# Maturing a nanobody against SigX, one swap at a time

The target is SigX, an RNA polymerase sigma factor from Bacillaceae; the sequence shown may be one domain of it. Residues are numbered sequentially along each chain.

Target sequence: MDNRKLESWYEEYSQDIFNFLVYYNQTDDVDDLLQEVFFKAWKKSCTFKGNSSPKTWLYSIARRVSIDNFRKQKLKNLFRLQENLEHVDTPEKRLMDKEEIIELHNAIKSLKRSYREVVICRGILELSINETAEILQWSNEKVNTTYHRAKLKLGEILTFQGRMSDEAAR

Starting nanobody: QVQLQESGGGLVQAGGSLRLSCAASGSFFEDDDFGWYRQAPGKEREFVAAILWDGEIFYADSVKGRFTISRDNAKNTVYLQMNSLKPEDTAVYYCAVSQGFSYYFDYWGQGTQVTVSS

Computed backbone of the complex, before any changes:
Amino acid sequence: MDNRKLESWYEEYSQDIFNFLVYYNQTDDVDDLLQEVFFKAWKKSCTFKGNSSPKTWLYSIARRVSIDNFRKQKLKNLFRLQENLEHVDTPEKRLMDKEEIIELHNAIKSLKRSYREVVICRGILELSINETAEILQWSNEKVNTTYHRAKLKLGEILTFQGRMSDEAAR
Amino acid sequence: QVQLQESGGGLVQAGGSLRLSCAASGSFFEDDDFGWYRQAPGKEREFVAAILWDGEIFYADSVKGRFTISRDNAKNTVYLQMNSLKPEDTAVYYCAVSQGFSYYFDYWGQGTQVTVSS
């Protein structure tokens, strides 16, 4: 099966998938995850029925890979919780040193998971309602409702962060 | 700000049962990961059980088959059902929560004492 088709998808979509992984995982250190996405796509290519676009299908795999990686890391750390926990600011510090990007990543990080997922799909990646519903395995109605609520919450966070940054005299 | 309050501890005979509760206050309860840890006198705190936002559950080997973690989103409460208790289960039990995609538990309760007599 279809190494040429998979190579074509890699050439066409790898940047889109990389961007998804960066925002979803809150780090630009995602090359291993990107490789895993395309490895899983190659393994599952015979089950891809073409009901969705290749891009949307690849985003679905990228989401699964990210969740599986989070679970693996969480499991490792369950038994080591007695170590001194640093702040969860380290992923933000690894992102580019652009103030607006850092503020956005911090705001997204403070959202609950469902809000974060829909903001990334709809707001950051500008995917359609239908594409987002397919990727998240939600109804279109849940996508619309959750995105509306997530935008309001994100706006509150960014407004508060903007007030904190207005403290230039400090 | 997340606050956790454990309850349900006490004195119980070996072979008995207790149910611990952890009431959580703060936003987005069903989107958080919860865990139970315990610390016996003179020992380091150790993992007991965890339940993730999506329902995935993990147990320490020493408690598998005897302890059950669960959550009730309507009551913003996490439970630890402890059956077939042994004297080595004697410890202070702590509830913990991690928000978002954190790999670590960020907030901890004050703990509840469980004492299992032989």

Every structure and binding effect described here was calculated by computer, and none was measured in the laboratory.

## CDR2 and its surroundings

The first variant made a single swap in CDR2, L52V. The predicted effect was negative, so the starting design remained the running best. L52 had rested against the target's K74, whereas V52 kept no lasting contact with the target. A hydrogen bond from the binder's Y104 to target N77 also disappeared. Valine is shorter than leucine, which probably left it less able to cover the lysine's carbon chain.

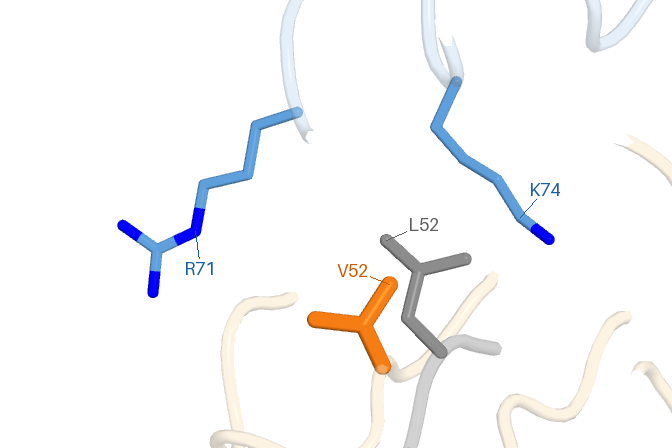
Close-up of L52V, with the old side chain in gray, the new one in orange and target residues R71 and K74 in blue. Only one of the repeated predictions is pictured each time, with dashes for its possible hydrogen bonds; the text counts only contacts that most of the models share.

The next variant combined E30D in CDR1, E56V in CDR2, and S102Y and D106N in CDR3. Together they had a positive predicted effect, and all four were carried forward. V56 now lay against target R71, which E56 had only grazed. Y102 kept the backbone hydrogen bond that S102 had made to K74 and added contact with K109. Neither D30 nor N106 held a lasting target contact, and framework residues Y37 and W108 lost theirs with L81. The larger side chain at 102 may have helped by covering more of the target, but the four swaps were not separated here.

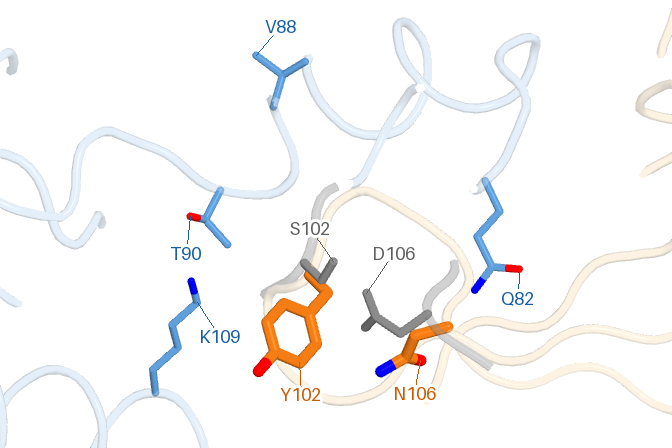
Close-up of S102Y and D106N, with target residues Q82, V88, T90 and K109.

## CDR3 against the helices

F101D was tried alone in CDR3. The predicted effect was neutral, and F101 stayed in the running best. F101 had been in contact with target Y24, F70, R113 and R116. D101 gave up that aromatic surface but formed salt bridges with R113 and R116 and a hydrogen bond to Q26. A backbone hydrogen bond from D31 to R113 was lost. Opposite charges may have roughly paid for the missing ring.

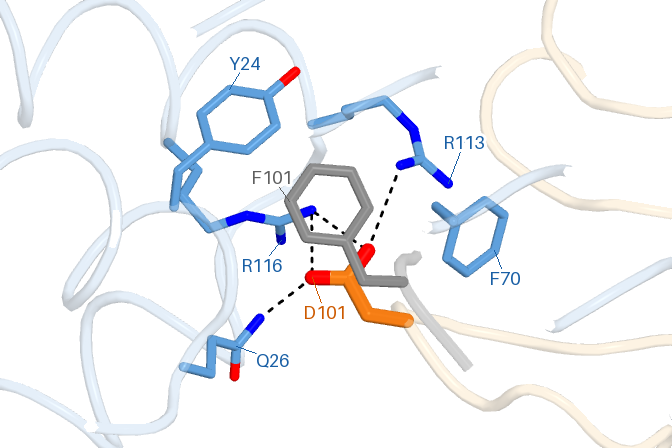
Close-up of F101D, with target residues Y24, Q26, F70, R113 and R116.

Another variant brought together F58I in CDR2 and F101G, Y102S and Y103R in CDR3. Its predicted effect was negative, and none of the four was kept. I58 still touched target L75 and L78, and S102 kept the backbone bond to K74 but not the contact with K109. R103 gained a salt bridge with E86 while losing F70 and N77. G101 only brushed F70 and R113. Glycine offers neither a ring nor a charge, so the emptied position 101 may have contributed, though the swaps cannot be told apart.

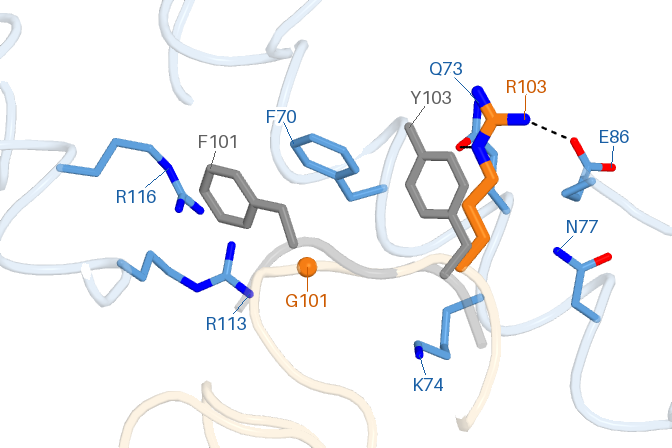
Close-up of Y103R and F101G, with target residues F70, Q73, K74, N77, E86, R113 and R116.

S98R, a single CDR3 swap, followed. The predicted effect was strongly negative, and S98 remained. S98 had made a hydrogen bond to target K74. R98 bonded to that lysine's backbone and lay along its side chain, but this also set two positive charges close together. The modelled pose shifted, and F28 and D31 of the binder both lost contact with K112. Repulsion between like charges is the likeliest reason.

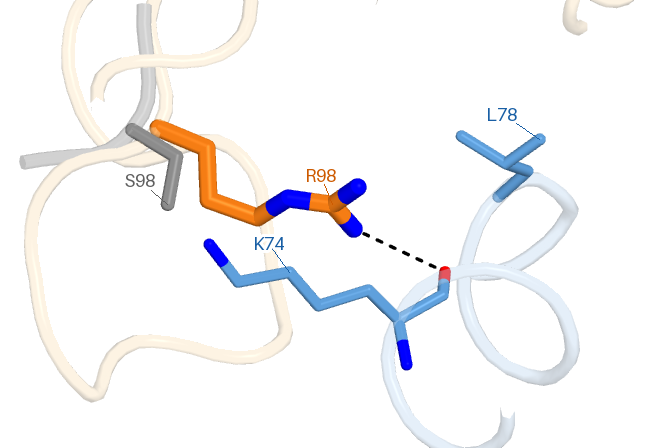
Close-up of S98R, with target residues K74 and L78.

## CDR1 and the edge of CDR2

In CDR1, D33S was tested by itself. The predicted effect was negative, so the aspartate stayed. D33 had formed salt bridges with target K74 and R113; S33 still touched K74 but formed neither. W53 also moved, gaining R71 and K74 while losing I67. Serine carries no charge to pair with these two basic residues, which plausibly explains the drop.

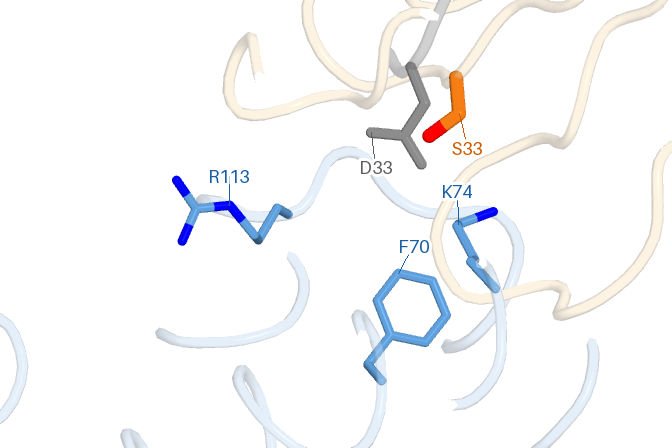
Close-up of D33S, with target residues F70, K74 and R113.

The following variant carried one CDR1 swap, F28V. The predicted effect was positive, and V28 joined the running best. F28 had sat against target K112, while V28 made no lasting contact of its own. Around it, F29 came into contact with K112 and D30 formed a salt bridge with the same lysine. D31 and G100 each lost a backbone hydrogen bond to R113. The new charge pairing may have outweighed the lost phenylalanine contact, though the contacts point both ways.

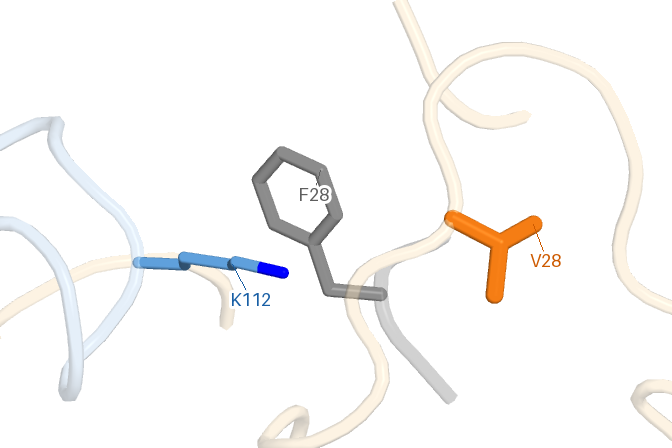
Close-up of F28V, with target residue K112.

I57T changed one residue in CDR2. The predicted effect was negative, and I57 was retained. Neither the isoleucine nor the threonine had a lasting contact with the target. Elsewhere, D31 and G100 regained backbone hydrogen bonds to target R113, while a backbone-to-backbone bond between F101 and K109 was lost. These mixed changes do not clearly explain the result.

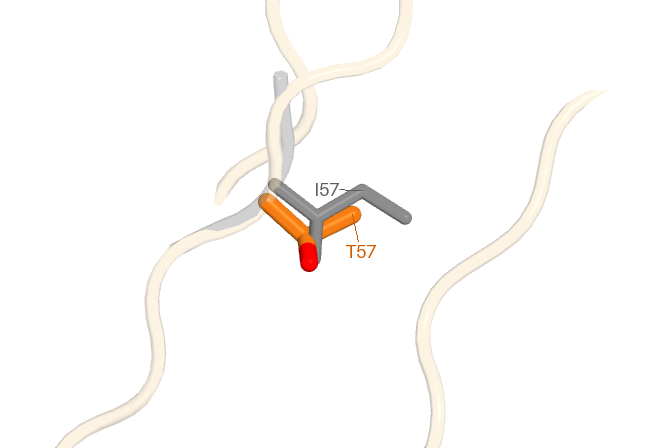
Close-up of I57T, where no target residue is close enough to be drawn.

## Contacts shared across the loops

This variant joined W53Y, D54E and F58Y in CDR2 with Y103Q in CDR3. The predicted effect was strongly negative, and all four were dropped. Y53 kept target I67 and R113 and gained a hydrogen bond to R63, but lost F70. E54 held the salt bridge with R71 and added one with R64. Y58 still met L75 and L78. Q103 kept Q73 and bonded to N77, yet it too lost F70. Less aromatic contact with F70 is a plausible cause, but no single swap can be blamed.

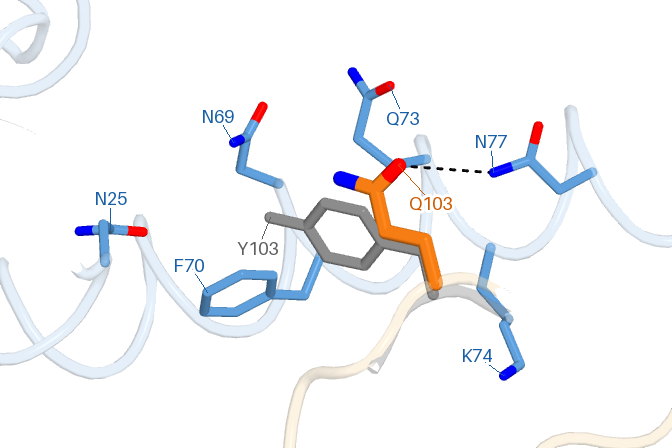
Close-up of Y103Q, with target residues N25, N69, F70, Q73, K74 and N77.

D31S was a lone swap in CDR1. The predicted effect was negative, leaving D31 in place. D31 had touched target K112 and R113 and made hydrogen bonds to the backbones of R113 and S114. S31 kept its contact and bond at R113 but lost K112 and S114. The neighbouring D30 also lost its salt bridge with K112. Removing a negative charge from beside basic residues probably hurt.

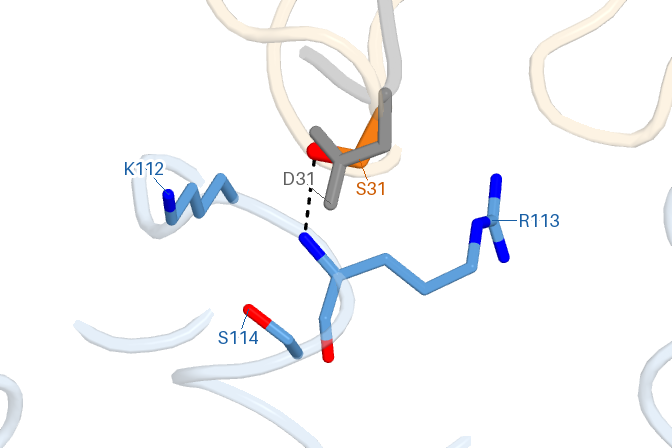
Close-up of D31S, with target residues K112, R113 and S114.

Next came F29P and D31W in CDR1, F58M in CDR2 and F101M in CDR3, all in one variant. The predicted effect was negative, and the running best did not change. P29 and W31 held no lasting target contacts, so the links that F29 and D31 had made to K112, and that D31 had made to R113 and S114, were gone. M58 kept L75 and L78 and added F79. M101 kept most of the phenylalanine's contacts, losing only Q26. The emptied CDR1 contacts are the most visible loss, although the swaps were never separated.

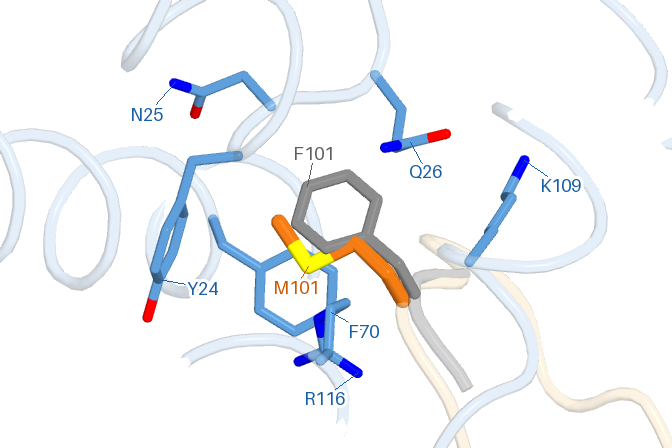
Close-up of F101M, with target residues Y24, N25, Q26, F70, K109 and R116.

Four more swaps arrived together: F29P in CDR1, and S98T, G100T and Y102R in CDR3. The predicted effect was strongly negative, and none was adopted. P29 lost target K112, and T98 lost the hydrogen bond to K74. T100 had no lasting contact where G100 had made only light ones. R102 lost both the backbone bond to K74 and the contact with K109. An added positive charge is a poor match for that lysine-rich area, which may be part of the reason.

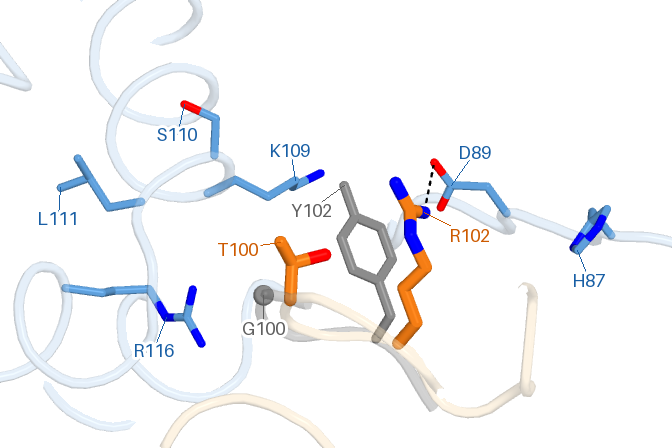
Close-up of Y102R and G100T, with target residues H87, D89, K109, S110, L111 and R116.

## The CDR3 tyrosines

Y102S was now tried alone. The predicted effect was negative, and Y102 stayed. S102 kept the backbone hydrogen bond to target K74 but lost the tyrosine's contact with K109. F101 shifted as well, meeting Y24 and R113 but losing N25, Q26 and its backbone pairing with K109. Y104 gained a hydrogen bond to N77. Serine is probably too small to cover K109.

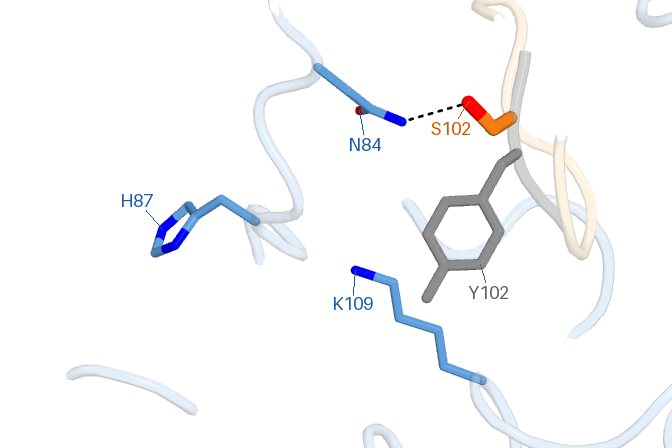
Close-up of Y102S, with target residues N84, H87 and K109.

One position along, Y103F was a single swap that removed only a hydroxyl group. The predicted effect was negative, so Y103 was kept. F103 still lay against target F70 and Q73 but lost N77. F101 again gave up N25, Q26 and its backbone pairing with K109, although D31 and G100 gained backbone hydrogen bonds to R113. The polar hydroxyl may suit the neighbourhood of the polar N77 better than a bare ring does.

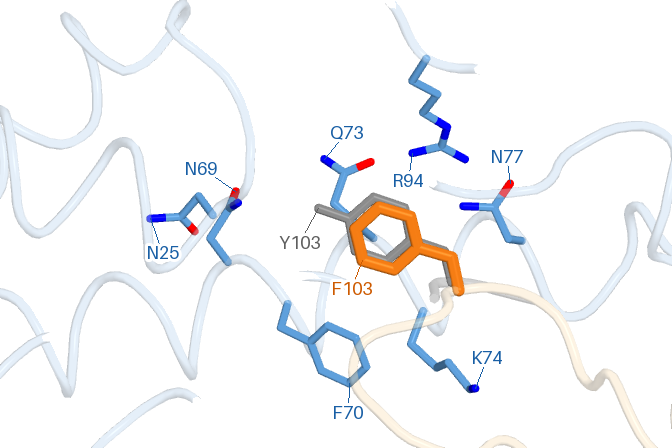
Close-up of Y103F, with target residues N25, N69, F70, Q73, K74, N77 and R94.

## Aromatic positions in all three loops

F29W altered CDR1 alone. The predicted effect was negative, and F29 remained. W29 still rested on target K112, so the direct contact was preserved. Farther off, F101 moved from N25 and Q26 towards Y24 and R113 and lost its backbone pairing with K109, while G100 gained a backbone hydrogen bond to R113. The larger ring may have disturbed its surroundings, but the contacts do not settle the matter.

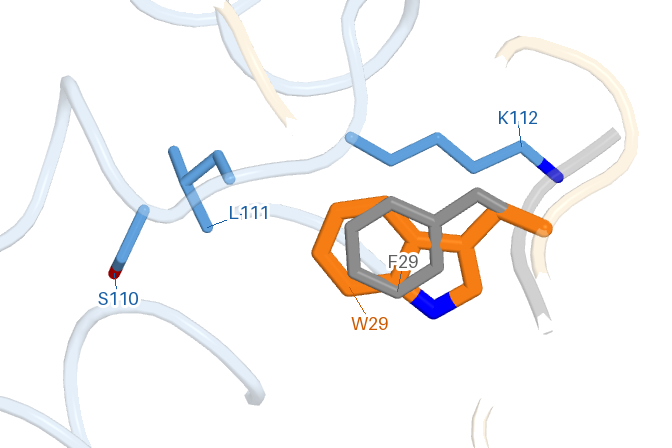
Close-up of F29W, with target residues S110, L111 and K112.

In CDR2, F58A was tested on its own. The predicted effect was positive, and A58 was carried forward. F58 had lain against target L75 and L78, which A58 only skimmed. L52 and V56 both came into contact with L75, while D30 lost its salt bridge with K112, so that bridge was not essential to a gain. The two neighbours may have made up for the missing ring, though this does not fully explain an improvement.

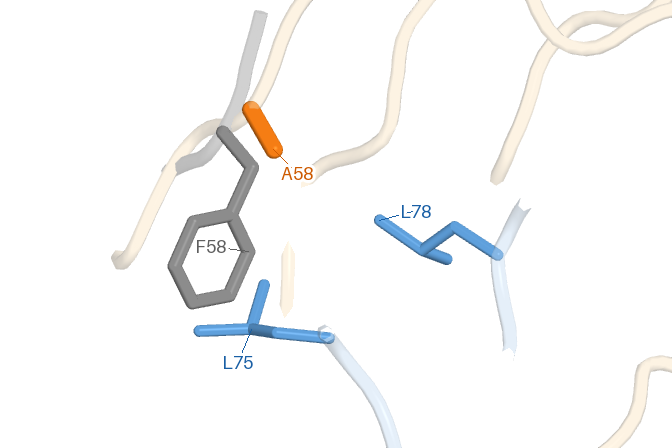
Close-up of F58A, with target residues L75 and L78.

The next variant paired F29Y in CDR1 with F101K, F105V and N106S in CDR3. The predicted effect was strongly negative, and all four were rejected. Y29 lost target K112. K101 touched only S110, giving up N25, Q26, F70, K109, R116 and the backbone pairing with K109. V105 kept just a faint contact with L78, and position 106 faced no target residue before or after. A lysine at 101 brings positive charge towards a basic area, a plausible contributor within an unseparated group.

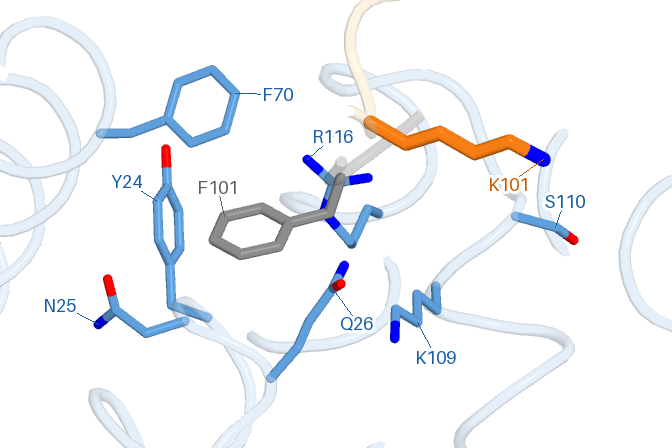
Close-up of F101K, with target residues Y24, N25, Q26, F70, K109, S110 and R116.

That was the last variant. The overall best design was therefore the one completed by F58A, carrying F28V, E30D, E56V, F58A, S102Y and D106N. Its predicted improvement over the starting design was large.

Final nanobody: QVQLQESGGGLVQAGGSLRLSCAASGSVFDDDDFGWYRQAPGKEREFVAAILWDGVIAYADSVKGRFTISRDNAKNTVYLQMNSLKPEDTAVYYCAVSQGFYYYFNYWGQGTQVTVSS

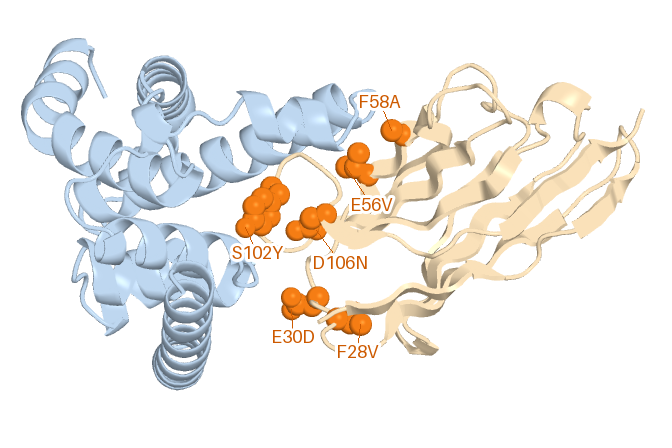
The whole final complex, with the target in pale blue, the binder in pale orange and the side chains that differ from the start shown as orange spheres.

## What this target wants from a binder

The predictions favor negative charge where the binder meets the target's basic residues. D33, facing K74, and D31, beside K112 and R113, each fared worse as serine. D54 keeps a salt bridge with R71 in the final model, but it was changed only within a group.

In CDR3, the predictions favor tyrosine at 102, over K109, and at 103, against F70, Q73 and N77; removing even the hydroxyl at 103 cost predicted affinity. Position 101 suits a large aromatic that reaches F70, K109 and R116. Aspartate there came out level when tested alone, before F28V was in place, while glycine, methionine and lysine appeared only in losing groups.

In CDR2, leucine at 52 was favored over valine. Alanine at 58 was favored over phenylalanine, so filling every greasy contact with L75 and L78 is not always best; isoleucine, tyrosine and methionine there were never tested alone. Valine at 56 touches R71 and L75, but its own share of the gain is unknown. I57 is best left alone, for reasons the contacts do not show.

In CDR1, valine was favored over phenylalanine at 28, and phenylalanine over tryptophan at 29.

The clearest thing to avoid is added positive charge facing K74: arginine at 98 was strongly disfavored, and a small serine that can bond to the lysine did better. The groups containing R102 and K101 agree with that warning but do not prove it for those positions.